User: The target is an Hpt domain-containing protein from Pseudomonadaceae: MPDLPMDLDPVVQSTLRELMQDDYPLLLDTFIQDGKKRLATLASSLERQHWDTFRQAAHSFKGSCGNMGAEALQYACERAEQAGLHGDAEVASQCYLEMRELFQRVQLRLER

The starting binder is a nanobody: QLQLVESGGGLVQPGGSLRLSCEASGFISSDLLSGWYRQAPGKQRELVAFIDDDGAASYADSVKGRFTISRDNAKNTVYLQMNSLRPEDTAIYYCAKIRFTSRRGIPRVTYYWGKGTPVTVSS

Computed backbone of the complex, before any changes:
Amino acid sequence: MPDLPMDLDPVVQSTLRELMQDDYPLLLDTFIQDGKKRLATLASSLERQHWDTFRQAAHSFKGSCGNMGAEALQYACERAEQAGLHGDAEVASQCYLEMRELFQRVQLRLER
Amino acid sequence: QLQLVESGGGLVQPGGSLRLSCEASGFISSDLLSGWYRQAPGKQRELVAFIDDDGAASYADSVKGRFTISRDNAKNTVYLQMNSLRPEDTAIYYCAKIRFTSRRGIPRVTYYWGKGTPVTVSS
């Protein structure tokens, strides 16, 4: 692996800013609101071991992260999706904590 | 091909309410971002609200607390509930869907537009 996955791809972000112009701030806000909602869903479904809910939230968040260029978070979402598919509570818990940290780092970069 | 049809516009008194609908037909991707835009006479089109496929929503400051965007995925329909309407909300309201794609790592954004539905807020 020559490079680690990025927290946020700056080329994707600069391209989105150019393409969406005045709409870009609401795109960012929509992504942030989505991420907060999905992390809350992941936490509650993990606690209750509702694996289909956990898997679906991880799957959808993976898509949103891909669109925004959040590569490391996208990979963590993929791993979380697989953990939910297999009902692996230990791996799912580790993925959730990683996603929470990675999402915070993404937020800090989007606010710069 | 994707087609968007808005409805629910009309004439309403200040302080009144309207509910706009945007029904989508044709090819539909579950990864589309949906939005409402508006354009008043002589002004640039402005974004009013976004909603993603999971229901996360964001609003322009001018409409926060008064407008609510929502969706019914079973009907492929997005709604804009407009309450406490003001004369400055008078505009043609457009539904939009925004598709994000990537080609060789380069993002692309495609907008699909409805025909618009006029809203007039007047005494």

Where do they meet?

Reply: On a largely helical face of the target. The binder's CDR3 covers a hydrophobic patch around target Leu16, Leu19 and Met20, while CDR2 reaches from target Leu26 and Leu27 toward polar Thr30, Asp34 and Arg38. Binder Tyr37 and Tyr111 hydrogen-bond to target Asp23. Numbering runs sequentially along each chain, with no antibody scheme. Every structure and binding verdict here comes from computation rather than experiment.

User: What does Ser102Asn do in the binder's CDR3?

Reply: Ser102 has no stable contact with the target. The change is predicted to strengthen binding greatly, so this mutant becomes the parent sequence, the basis for further changes. Asn102 hydrogen-bonds to the backbone of target Gly66, probably because its amide reaches farther than serine's hydroxyl.

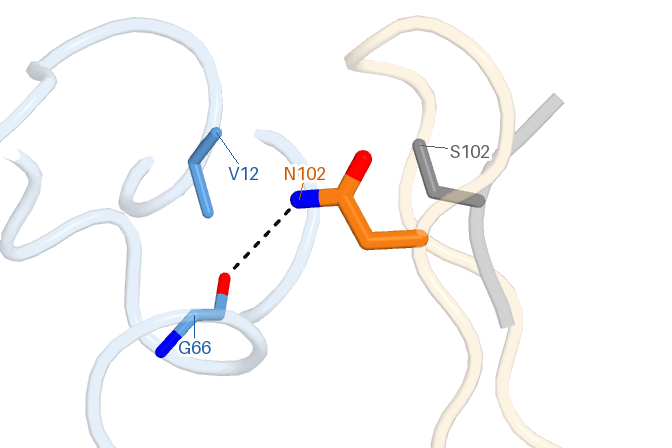
Ser102Asn beside target Val12 and Gly66, with the old side chain gray, the new one orange and target residues blue. Here and below, any dashes link polar atoms that lie close in one sampled model; the text counts only contacts that most of the models share.

User: And Phe50Trp, in CDR2?

Reply: Phe50 rests against target Met20, Asp23, Leu26 and Leu27. This mutant is far inferior by the score. The binder shifts, Trp50 meets target Val11 instead, and binder Asp53 loses its salt bridge to target Arg38. The larger ring probably cannot fit the original space.

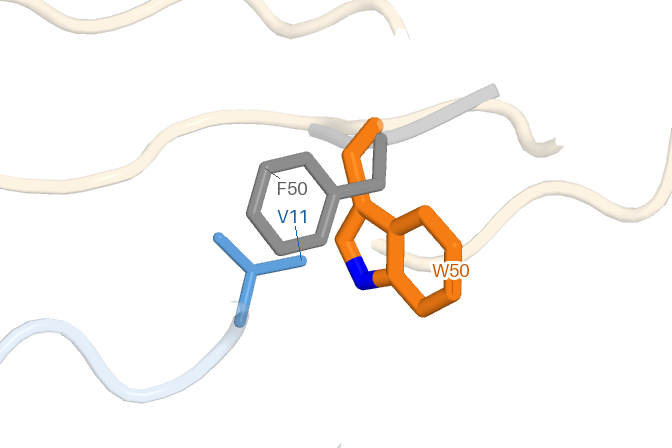
Phe50Trp near target Val11, with the old binder overlaid on the new pose.

User: What about Asp52His with Asp54Tyr?

Reply: Both CDR2 aspartates lie near the like charge of target Asp34. Asp52 also touches target Thr30, while Asp54 makes a backbone hydrogen bond with target Lys37 and a salt bridge with Arg38. The pair is expected to reduce affinity sharply. His52 and Tyr54 hydrogen-bond to target Asp34 and Thr41, respectively, but that salt bridge disappears. Added bulk may outweigh the new bonds, though the blame cannot be divided.

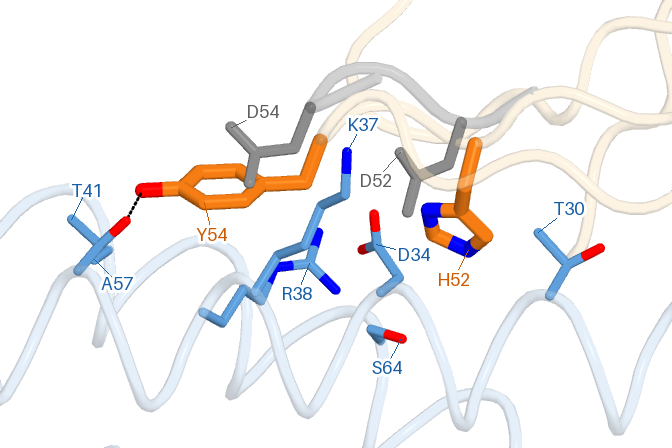
Asp52His and Asp54Tyr among target Thr30, Asp34, Lys37, Arg38 and Thr41.

User: How does Ile98Asn fare?

Reply: Ile98, in CDR3, only grazes target Met20. The change is predicted to weaken binding severely, and no reliable pose emerges. So slight a contact does not explain this; isoleucine may help support the loop.

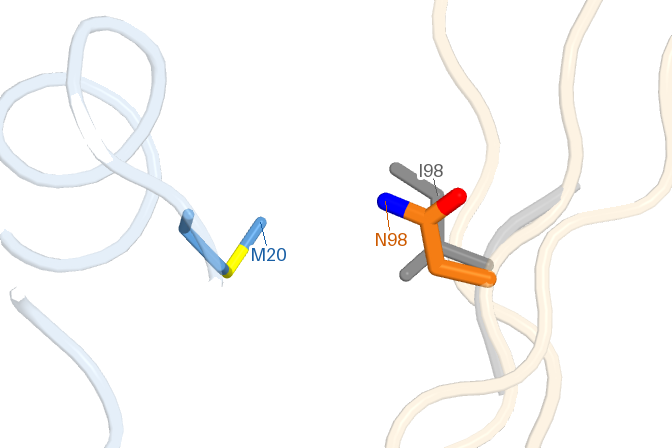
Ile98Asn near target Met20, with the mutant placed in the earlier design's pose.

User: What happens with Asn102Phe?

Reply: Asn102 bonds to the backbone of target Gly66. By the score, the mutant is far inferior. Phe102 lies against target Val12, Gly66 and Asn67, but its ring cannot supply that bond, and distant CDR2 contacts are lost too. The position seems to need a polar group with enough reach.

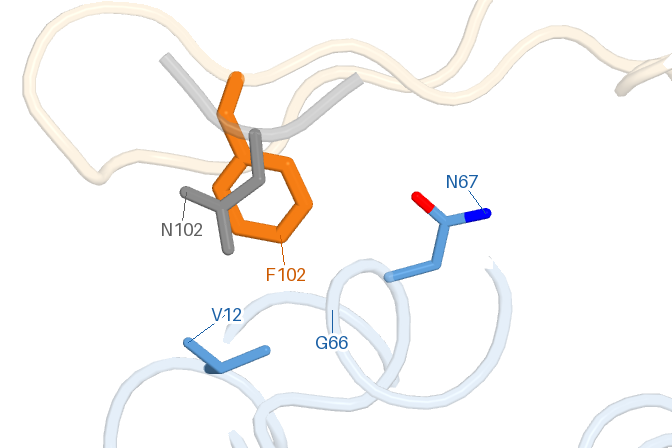
Asn102Phe with target Val12, Gly66 and Asn67.

User: And Ser58Ala, in CDR2?

Reply: Ser58 touches target Leu26 and hydrogen-bonds to Asp29 and Thr30, including the latter's backbone. Alanine is expected to reduce affinity greatly here. It still touches target Asp29 and Thr30 but forms no hydrogen bonds, which is the likely cost in this parent sequence.

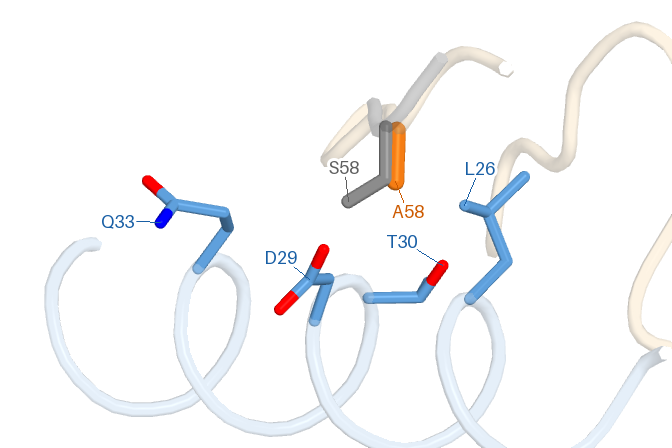
Ser58Ala beside target Leu26, Asp29, Thr30 and Gln33.

User: Suppose Asp52Tyr comes with Val109Met?

Reply: Asp52 contacts target Thr30 and Asp34, while Val109 in CDR3 covers target Leu19 and Met20. Together the changes are predicted to weaken binding drastically. The mutant cannot be placed with confidence, so its contacts are unknown. Either larger side chain might crowd the interface.

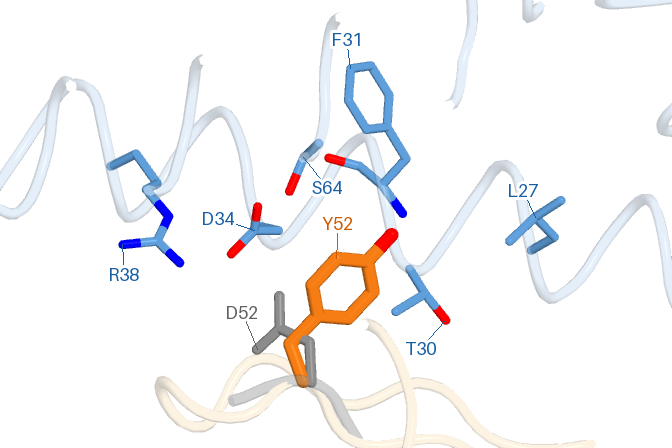
Asp52Tyr with nearby target residues, including Thr30, Phe31, Asp34 and Arg38.

User: What about Leu33Val, in CDR1?

Reply: Binder Leu33 brushes target Leu27 and Thr30. The mutant is inferior by the score. Valine keeps no consistent contact, presumably because it is too short.

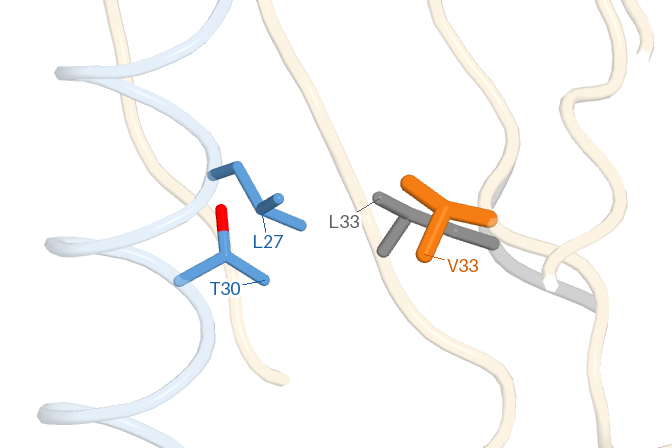
Leu33Val near target Leu27 and Thr30.

User: And Gly55Lys with Thr101Leu?

Reply: Gly55 in CDR2 lightly touches target Lys37, as Thr101 in CDR3 does target Asn67. This combination is expected to reduce affinity, so the parent sequence still carries only Ser102Asn. Lys55 remains marginal, Leu101 has no lasting contact, and binder Ser58 leaves target Leu26. Lost glycine flexibility or repulsion between the lysines could contribute, but neither change is isolated.

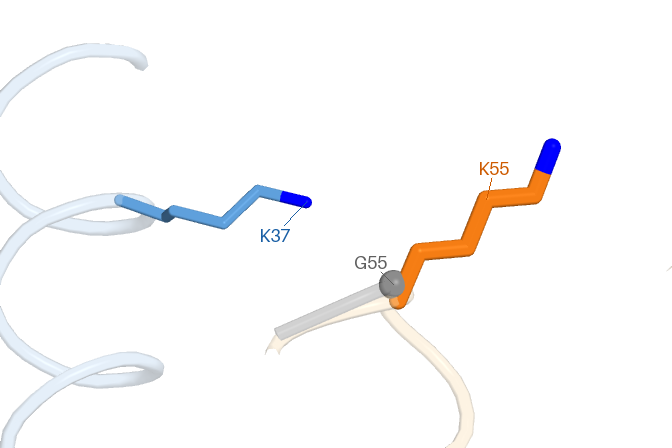
Gly55Lys next to target Lys37.

User: What does Phe100Leu do?

Reply: Phe100, in CDR3, sits against target Leu16, Met20, Leu27 and Asn67. The mutant is superior by the score and becomes the parent sequence. Leu100 gives up target Met20 but keeps the rest, and both it and binder Asn102 gain backbone hydrogen bonds with target Asn67. A smaller hydrophobic group may let the loop settle closer.

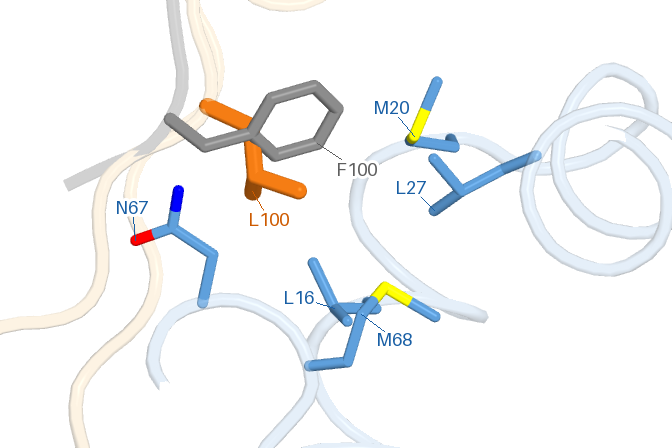
Phe100Leu amid target Leu16, Met20, Leu27, Asn67 and Met68.

User: How about Phe50Tyr with Tyr111His?

Reply: Phe50 contacts target Met20, Leu26 and Leu27, and Tyr111 in CDR3 hydrogen-bonds to target Asp23. The pair is predicted to weaken binding greatly. Neither new residue holds a stable contact, and binder Leu100 loses target Leu27. A hydroxyl may suit the nonpolar patch poorly, or histidine may fall short of the aspartate.

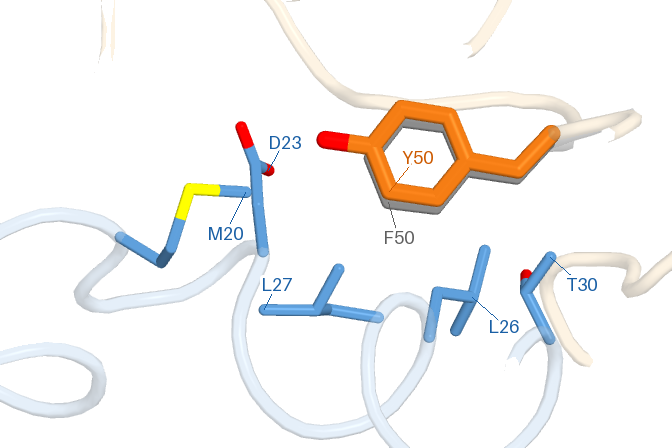
Phe50Tyr with target Met20, Asp23, Leu26, Leu27 and Thr30.

User: And Asp52Ser with Arg108Ser?

Reply: Asp52 lies against target Thr30 and the similarly charged Asp34, while Arg108 in CDR3 skims target Leu19. These changes are expected to enhance affinity, and both enter the parent sequence. Ser52 hydrogen-bonds to target Asp34, Ser108 stays peripheral, and binder Phe50 gains target Thr30. Trading repulsion for a hydrogen bond plausibly helps, although binder Asp53 now approaches that same charge and Ser108 may also contribute.

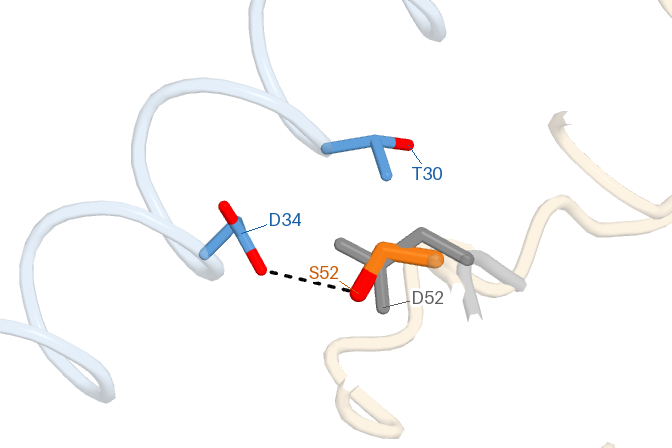
Asp52Ser beside target Thr30 and Asp34.

User: What does Ser58Ala do now, paired with Thr101Val?

Reply: Ser58 still hydrogen-bonds to target Asp29 and Thr30, and Thr101 just reaches target Asn67. The mutant is about level by the score, and the parent sequence stays. Ala58 rests on target Leu26, Asp29 and Thr30, while Val101 remains marginal. The contacts do not clearly explain why alanine is tolerated now; the newer background or valine may compensate.

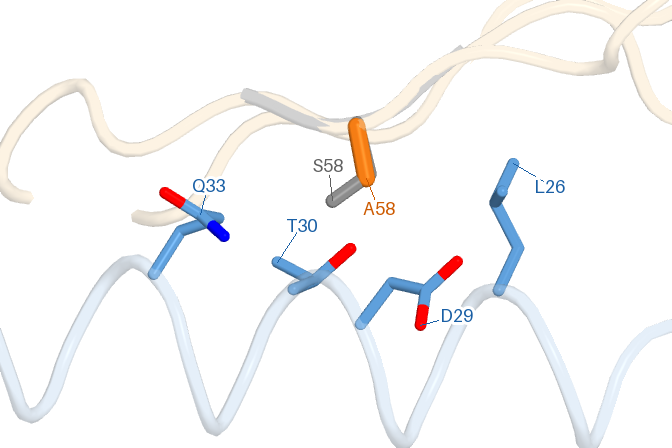
Ser58Ala with target Leu26, Asp29, Thr30 and Gln33.

User: What about Asp54Ile with Leu100Phe?

Reply: Asp54 sits near target Asp34, touches Lys37 and Arg38, and makes a backbone hydrogen bond with Lys37. Leu100 contacts target Leu16, Leu27 and Asn67. Predicted to strengthen binding, this mutant becomes the parent sequence. Ile54 lies along target Asp34, Lys37 and Arg38, while Phe100 regains target Met20 but loses its backbone bond with Asn67. Isoleucine may relieve repulsion while covering the carbon stems of lysine and arginine. Leucine's earlier advantage at 100 points toward Ile54 as the helpful change, without proving it.

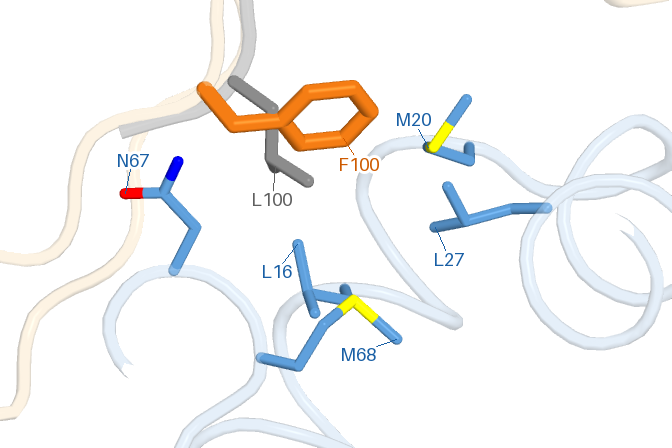
Leu100Phe among target Leu16, Met20, Leu27, Asn67 and Met68.

User: And Ser58Arg with Tyr59Arg, in CDR2?

Reply: Ser58 bonds to target Asp29 and Thr30, while Tyr59 grazes target Leu26. The score makes this mutant far inferior. Arg58 forms a salt bridge with target Asp29, but the bonds to Thr30 vanish, Arg59 finds no stable partner, and binder Phe50 loses target Leu27 and Thr30. Despite some gains elsewhere, the arginines seem to disturb the central packing.

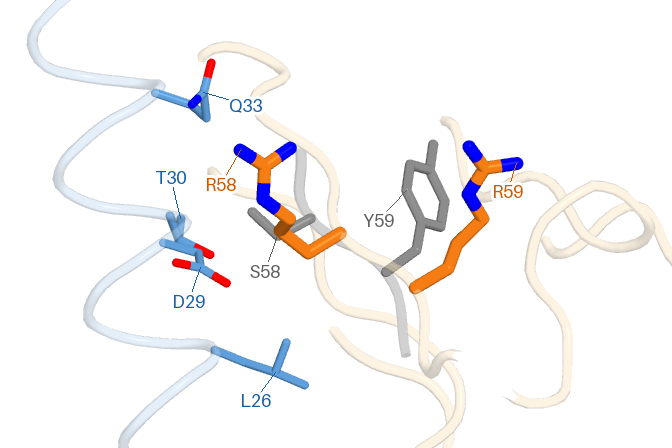
Ser58Arg and Tyr59Arg near target Leu26, Asp29, Thr30 and Gln33.

User: How does Ser52His fare?

Reply: Ser52 touches and hydrogen-bonds to target Asp34. Histidine is expected to reduce affinity sharply. It bonds to target Asp34 and Arg38, yet binder Ser58 loses its packing against target Thr30, and binder Phe100 loses target Leu16. The ring probably displaces the binder, consistent with the earlier mutants carrying histidine or tyrosine here.

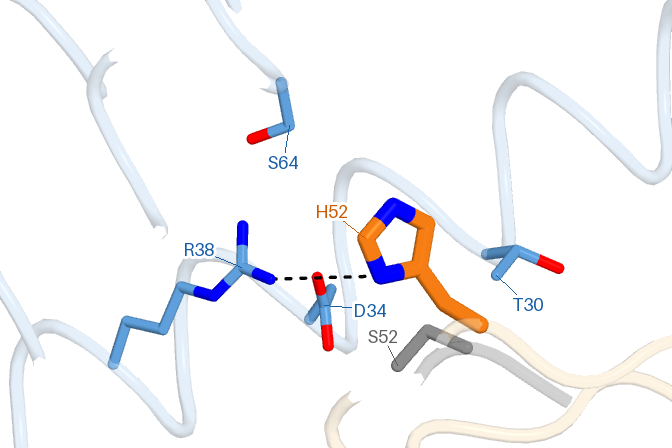
Ser52His beside target Thr30, Asp34, Arg38 and Ser64.

User: Which sequence ranks highest overall?

Reply: The one carrying Asp52Ser, Asp54Ile, Ser102Asn and Arg108Ser. It is far superior to the start by the score, and its interface is predicted with confidence.

Its sequence is: QLQLVESGGGLVQPGGSLRLSCEASGFISSDLLSGWYRQAPGKQRELVAFISDIGAASYADSVKGRFTISRDNAKNTVYLQMNSLRPEDTAIYYCAKIRFTNRRGIPSVTYYWGKGTPVTVSS

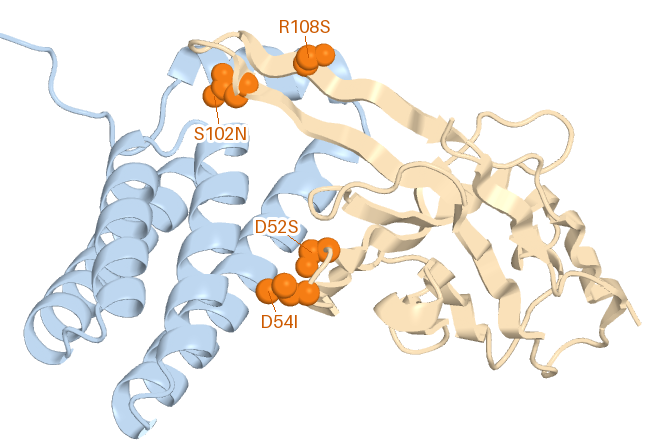
The whole final complex, with the target pale blue, the binder pale orange and side chains that differ from the start as orange spheres.

User: What does this target want from a binder?

Reply: The predictions favor hydrophobic side chains over the target's leucine and methionine patch: binder Phe50, Pro107, Val109, and leucine or phenylalanine at 100. Around them they favor well-placed polar groups, with binder Tyr37 and Tyr111 on target Asp23, and binder Asn102 on the backbone of target Gly66.

In CDR2, they favor small, neutral Ser52 facing target Asp34 and nonpolar Ile54 alongside it, though each arrives with a partner change. Binder Asp53 keeps its salt bridge with target Arg38. Position 58 suits a small residue, preferably serine for its bonds to target Asp29 and Thr30, since alanine is tolerated in only one setting.

They disfavor rings at binder positions 52 and 102, tryptophan at 50, and paired arginines at 58 and 59. Shortening binder Leu33 or making Ile98 polar also carries a predicted cost, despite their light contacts. A new hydrogen bond or salt bridge seems worthwhile only when the surrounding packing largely survives.